User: The target is a DUF4440 domain-containing protein.

Target sequence: MSFDIVDKLNREFERGYNNGQVKEAVTTYASDGRLFANDKQVYEGLSQIEKYYTNARAAGNPKVELRTGQVIPCGSDYLVEISQYKINTDGGNYVVVWKKDGGQWKKIIDIFN

Starting minibinder: MLEELEKKKEKVLKAIEKRLDKKTAKKLQKAVRGFFEVLEEVLKAAIKSGDDAQLVKDEAMEALYPKVEMFFGGKSVQ

Predicted starting complex, target first:
Amino acid sequence: MSFDIVDKLNREFERGYNNGQVKEAVTTYASDGRLFANDKQVYEGLSQIEKYYTNARAAGNPKVELRTGQVIPCGSDYLVEISQYKINTDGGNYVVVWKKDGGQWKKIIDIFN
Amino acid sequence: MLEELEKKKEKVLKAIEKRLDKKTAKKLQKAVRGFFEVLEEVLKAAIKSGDDAQLVKDEAMEALYPKVEMFFGGKSVQ
Repeated sequence: MSFDIVDKLNREFERGYNNGQVKEAVTTYASDGRLFANDKQVYEGLSQIEKYYTNARAAGNPKVELRTGQVIPCGSDYLVEISQYKINTDGGNYVVVWKKDGGQWKKIIDIFN
Repeated sequence: MLEELEKKKEKVLKAIEKRLDKKTAKKLQKAVRGFFEVLEEVLKAAIKSGDDAQLVKDEAMEALYPKVEMFFGGKSVQ
């Protein structure tokens, strides 16, 4: 159940990102979400996170693959996801903390290579 | 369990301060503190609900600390 919830949301992120609809992909993040990105910068909130992904696409990363790995329920309102991503020929692990808010799961922490 | 998390947070904050200029370190330390506040809330939620809080701590910590140290502490694998 928790795996399927997260895996579906990861497919939604992929679809938005891979089709050039970054704003739609970023809706999987909470409005107070934080992205600890691979450029050693921290992006806080939807606007900064959208800018990160827009710039990543402009830099030649048009496609991402998210491979949902382990999803750990933490009470009724939190999930911790430990997964892998692939961009072009590179890839790595990431960890996301999901928080349930208003019946919807949103990313509040995302840290990747 | 929470004390262990606090100790690991302080270690990351010190590593950032040692390896980065003061302005960059202060900004990243603020974000790291916010990050660990979320982890505290996650652990508290797991403990309260009877979920496996030790598994959450061990898995989250095992996945997160190398990434934080690599990105902000200067230990790059690239």

Model: Every structure and binding outcome here is predicted from a modelled interface, not measured.

User: What do K23E and D51E do to the starting binder?

Model: Predicted binding stays about the same, so the start remains the incumbent. Binder position 23 has no lasting target contact with either charge. Glu51 keeps the hydrogen bond that Asp51 makes to the target's Gly75 backbone, so the longer acid seems to do the same job.

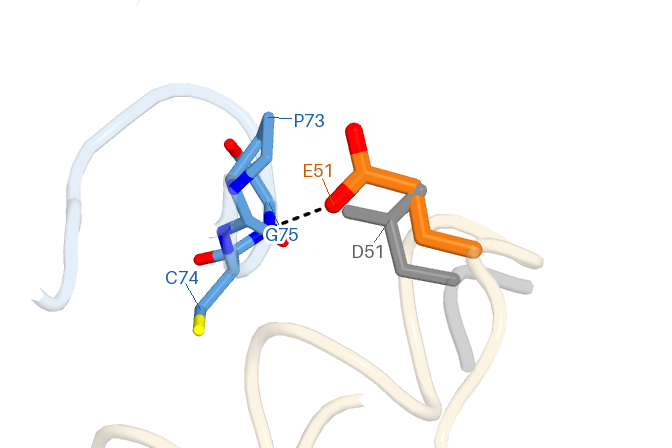
D51E beside target Pro73, Cys74 and Gly75, with the old side chain gray, the new one orange and target residues blue. In every panel, a dashed line is a polar contact in that particular model; the text goes by what most predictions agree on, which may be fewer bonds.

User: What about L28N, A45F and E59Y?

Model: They are predicted to impair binding and are dropped. Binder position 28 stays off the target, Phe45 meets target Tyr78 as alanine does, and Tyr59 trades target Ile72 for Ile82. Binder Ala46 also loses target Cys74, and binder Lys67 its hydrogen bond to target Asn113. The larger rings may disturb neighbouring contacts, though no mutation is isolated.

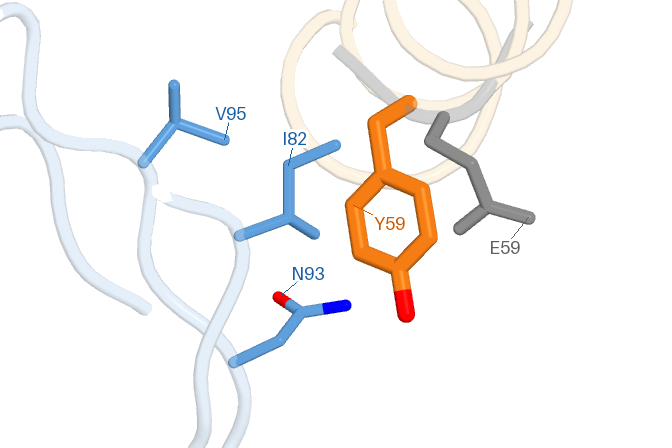
E59Y near target Ile82, Asn93 and Val95, with the old binder laid onto the new pose.

User: And A46K with L64A?

Model: This pair is predicted to destabilize the complex severely. In the incumbent, which stays, Ala46 rests against target Cys74 and Leu64 against target Val95. The variant cannot be placed reliably, so crowding by lysine and lost hydrophobic packing are only possible explanations.

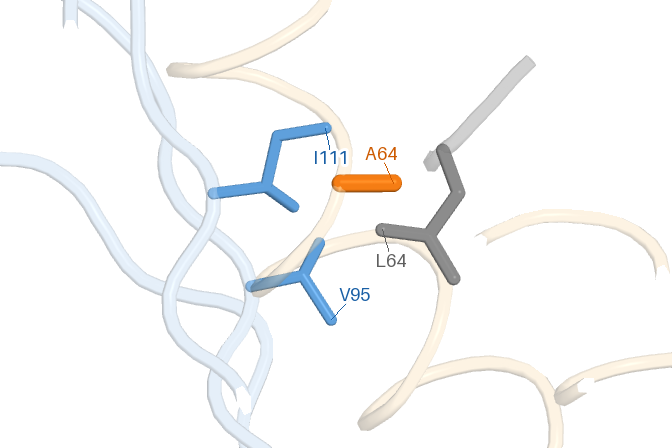
L64A near target Val95 and Ile111, with the variant laid onto the earlier pose.

User: How do V56W, A60M and G74E fare?

Model: The modelled interface holds level, and the incumbent stands. Trp56 and Met60 keep their predecessors' target partners, Cys74 and Val80, while binder Glu59 loses target Ile72. Binder position 74 makes no steady contact either way. The third helix apparently tolerates this bulk without profiting from it.

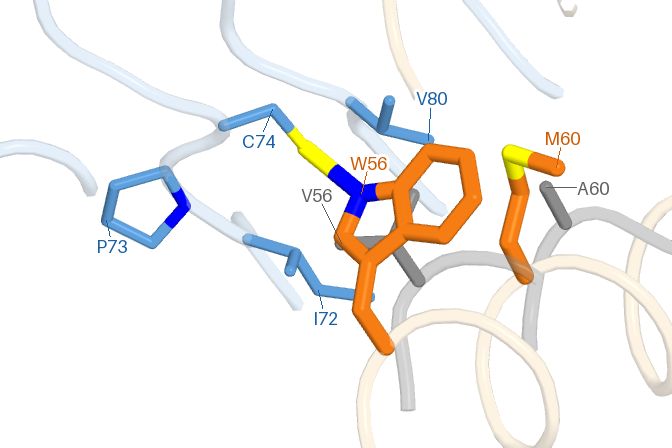
V56W and A60M with target Ile72, Pro73, Cys74 and Val80.

User: What happens with A45L and G74W?

Model: The modelled interface deteriorates, so neither is kept. Leu45 lies against target Tyr78 just as Ala45 does, and the binder's loop position 74 still finds no partner. The contacts do not explain the loss.

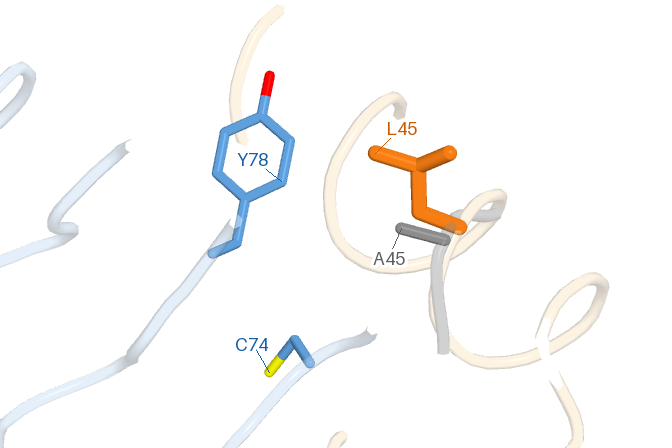
A45L beside target Cys74 and Tyr78.

User: Suppose the mutations are K27H and A31V.

Model: They are predicted to impair binding greatly and are discarded. On the incumbent's second helix, Lys27 grazes target Gln41 and Ala31 sits against target Val42. Branched valine may fit poorly there, but the variant's pose is too uncertain to tell.

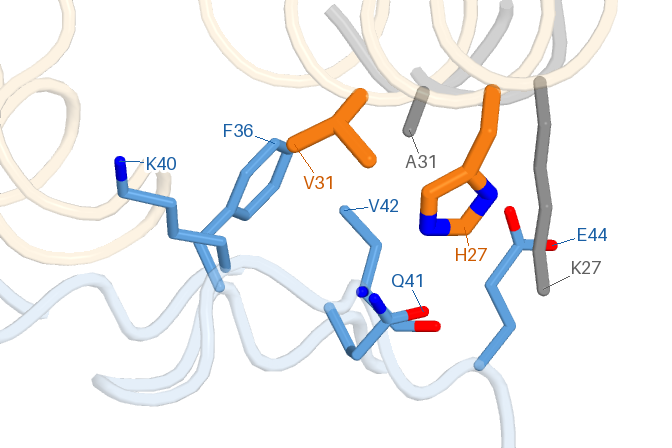
K27H and A31V near target Gln41 and Val42, with the variant laid onto the earlier pose.

User: What about A31F and F35M?

Model: The modelled interface deteriorates sharply, leaving the incumbent in place. A large ring replaces the alanine beside target Val42, while flexible methionine replaces the ring lying against target Phe36 and Ile109. Either could spoil the fit, and there is no dependable pose to distinguish them.

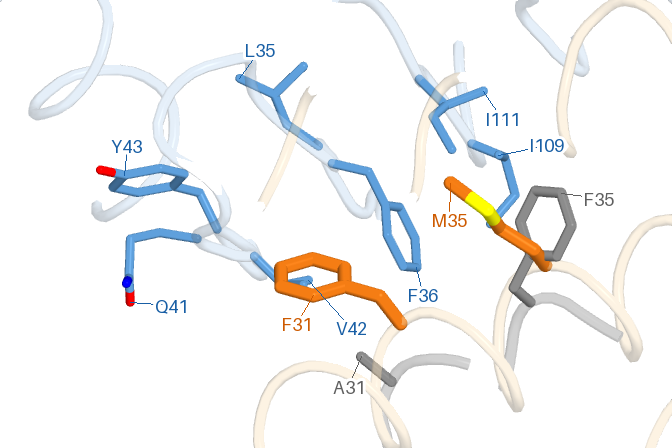
A31F and F35M near target Phe36, Val42 and Ile109, with the variant laid onto the earlier pose.

User: And F35W with V42F?

Model: These are predicted to destabilize the complex strongly, and both are dropped. The incumbent's Phe35 contacts target Phe36 and Ile109, and its Val42 contacts target Cys74 and Tyr78. Enlarging both may overfill the interface, though no trustworthy pose emerges to show it.

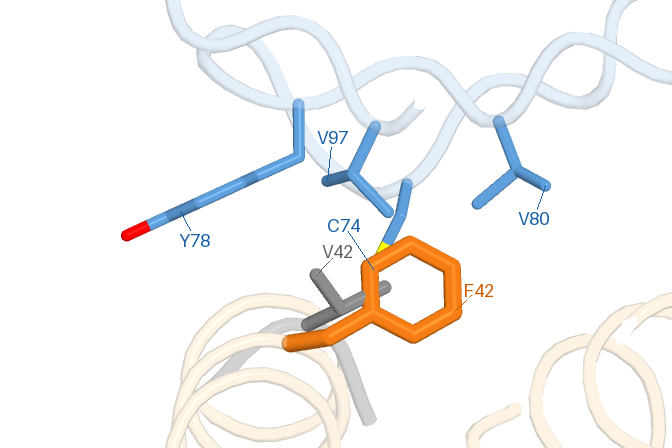
Binder V42F among target Cys74, Tyr78, Val80 and Val97.

User: What do L28F and A31H do?

Model: They are predicted to improve binding, and this design becomes the incumbent. Phe28, like leucine, has no steady contact. His31 keeps alanine's contact with target Val42 and also reaches Glu44, suggesting that a polar ring suits this partly charged patch. Elsewhere, binder Glu41 gains a hydrogen bond to target Tyr78, and binder Leu64 and Lys67 pick up target Val80 and Val95, respectively.

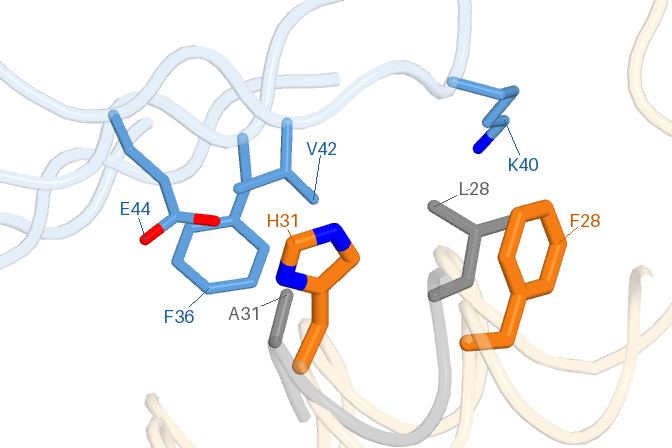
A31H and L28F with target Phe36, Lys40, Val42 and Glu44.

User: From there, what about D51Q and E59Y?

Model: Predicted binding hardly moves, so neither carries forward. Gln51 hydrogen-bonds to the target backbone at Pro73 as well as Gly75, and Tyr59 moves from target Ile72 to Ile82. Gains, including a salt bridge from binder Lys30 to target Glu44, may be offset by losses, including packing by binder Ala60 and Ala63.

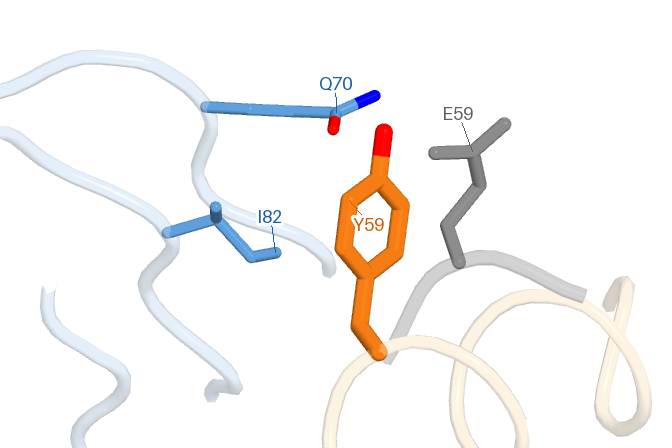
E59Y near target Gln70 and Ile82, with the old binder laid onto the new pose.

User: How about H31A with S49T?

Model: The pair is predicted to destabilize the complex and is set aside. Ala31 touches target Phe36 and Val42 but gives up Glu44. Thr49 settles against target Gly75, which serine only brushes, and the third helix's contacts rearrange. This hints that histidine matters, without isolating it.

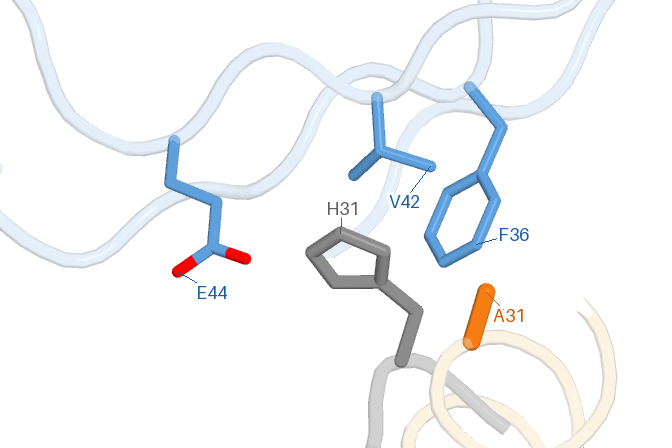
H31A beside target Phe36, Val42 and Glu44.

User: And H31I with Q78N?

Model: The modelled interface deteriorates greatly, so the incumbent stays. Ile31 meets target Phe36 and Val42 but not Glu44, and Asn78 loses glutamine's faint contact with target Lys40. Binder Phe35, Val38 and Leu64 each lose some packing. A branched hydrophobic residue at 31 may unsettle the wider fit.

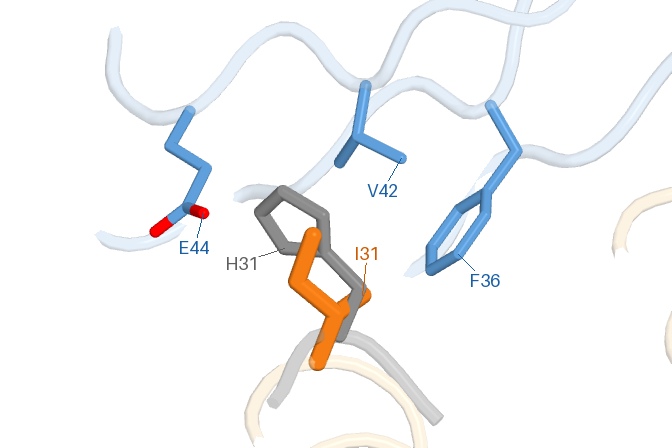
H31I beside target Phe36, Val42 and Glu44.

User: What comes of H31A, E41D and A45E?

Model: Together they are predicted to impair binding, and none is kept. Ala31 again loses target Glu44. The shorter Asp41 still touches target Tyr78 but loses the hydrogen bond. Glu45 keeps target Tyr78 and adds Gly75 and a hydrogen bond to the Ser76 backbone, yet lies near target Asp77, where like charges may repel.

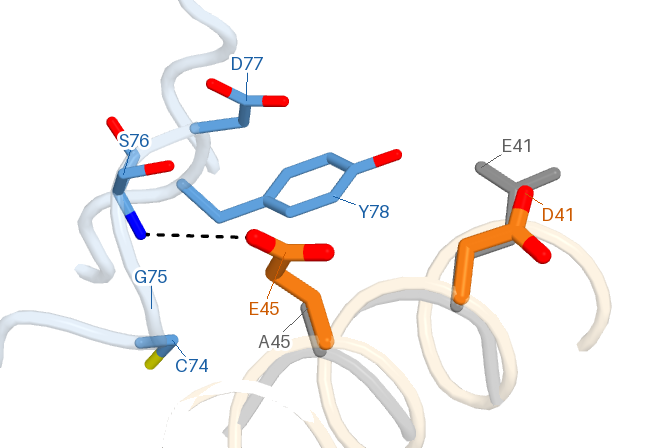
A45E and E41D with target Gly75, Ser76, Asp77 and Tyr78.

User: What about L55H and E59A?

Model: They are predicted to stabilize the complex greatly, giving a new incumbent. Where Leu55 has no steady partner, His55 hydrogen-bonds to target Gln70 and lies against Ile72 and Ile82. Position 59 switches from target Ile72 to Ile82, its smaller side chain perhaps making room for histidine. The pose shifts: binder Phe28 reaches target Val42, and His31 adds target Phe36 and a hydrogen bond to Arg34. Binder Glu41 loses its hydrogen bond, and Ala60 and Ala63 lose earlier packing.

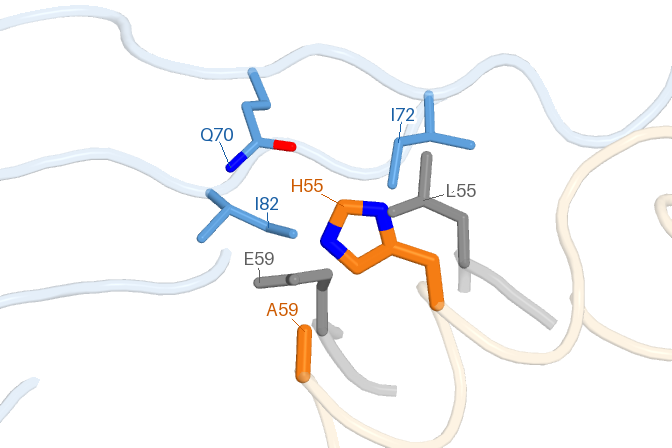
E59A and L55H near target Gln70, Ile72 and Ile82, with the old binder laid onto the new pose.

User: How do A46V, S49Q and K67W compare?

Model: The modelled interface deteriorates, and the incumbent stands. Val46 keeps target Cys74. Gln49 goes beyond serine's light touch to hydrogen-bond with the target's Pro73 and Gly75 backbone, while binder Asp51 loses that stretch. Trp67 retains lysine's target partners Phe36 and Ala37 but exchanges Ile111 and Phe112 for Gln41 and Val42. The new contacts may not repay those displaced.

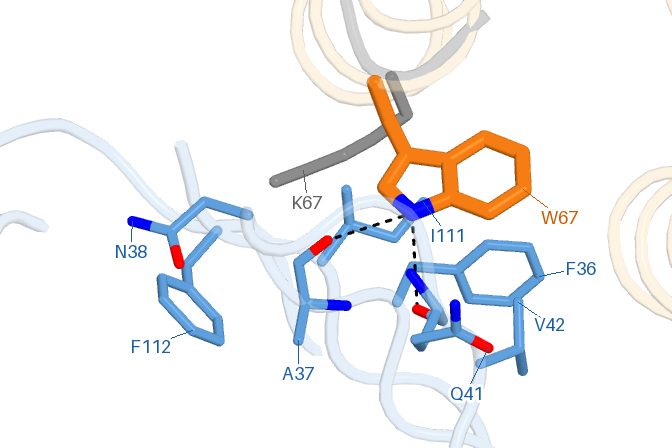
K67W among target Phe36, Ala37, Gln41, Val42, Ile111 and Phe112.

User: And H31S, D51A and Q78N?

Model: The modelled interface improves, and all three join the incumbent. Ser31 loses histidine's hydrogen bond to target Arg34 but forms one with Glu44, still touching Phe36 and Val42. Ala51 gives up the bond to target Gly75's backbone, which binder Ser49 now supplies. Previously unengaged, position 78 hydrogen-bonds to target Tyr85 and rests on Asp90. Q78N also appears in the discarded Ile31 design, so any benefit probably depends on context.

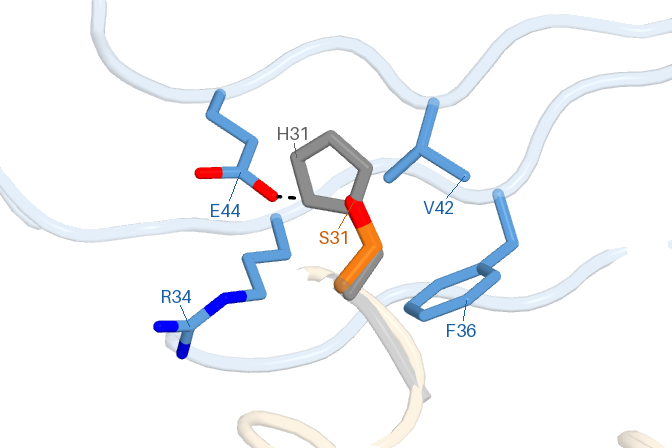
H31S with target Arg34, Phe36, Val42 and Glu44.

User: What about A45E, S49T and A51Q?

Model: Predicted binding is essentially unchanged, so the incumbent remains. Position 45 moves from target Cys74 to Tyr78, Thr49 keeps the bond to target Gly75 and adds packing there, and Gln51 leans more fully on target Pro73. This edge seems tolerant of polar replacements in this design.

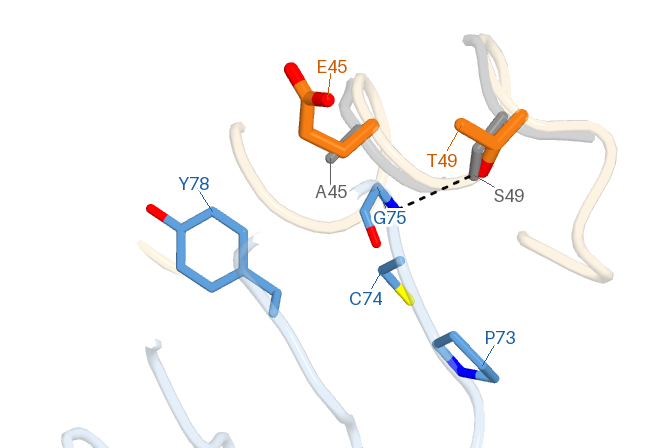
A45E and S49T near target Pro73, Cys74, Gly75 and Tyr78.

User: Which design is best overall?

Model: The one carrying L28F, A31S, D51A, L55H, E59A and Q78N. It is predicted to improve binding greatly over the start, and its interface is modelled with confidence.

Final sequence: MLEELEKKKEKVLKAIEKRLDKKTAKKFQKSVRGFFEVLEEVLKAAIKSGADAQHVKDAAMEALYPKVEMFFGGKSVN

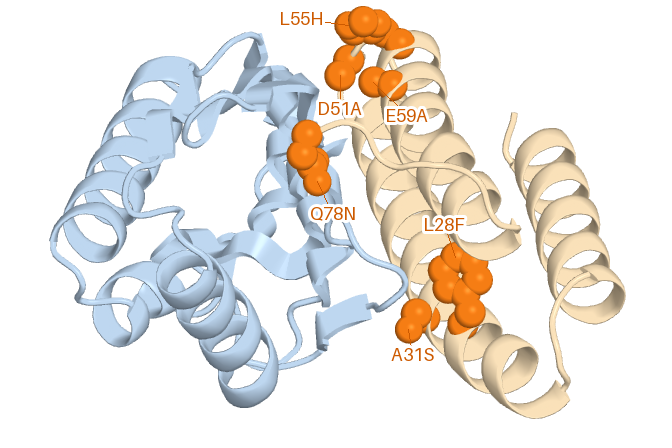
The final complex, with the target pale blue, the binder pale orange and side chains that differ from the start as orange spheres.

User: What does this target want from a binder?

Model: The predictions favor hydrophobic packing across the target's strands: binder Phe35 on target Phe36 and Ile111, binder Val38 on target Val97, Ile108 and Ile109, and binder Val42, Ala45 and Ala46 around target Cys74.

Around that core, they favor side chains that both pack and hydrogen-bond. Binder His55, paired with a small Ala59, engages target Gln70, Ile72 and Ile82. Serine or histidine at 31, alongside Phe28, suits the patch around target Val42 and Glu44. Binder Lys67 bonds to the target backbone at Ala37 and Phe112, while binder Ser49 and Asn78 reach target Gly75 and Tyr85.

They disfavor valine, isoleucine or phenylalanine at binder position 31, large hydrophobic residues at 45, enlarging 35 and 42 together, lysine at 46 with alanine at 64, and tryptophan at 67. Every design changes several residues, so these preferences are inferences from combinations.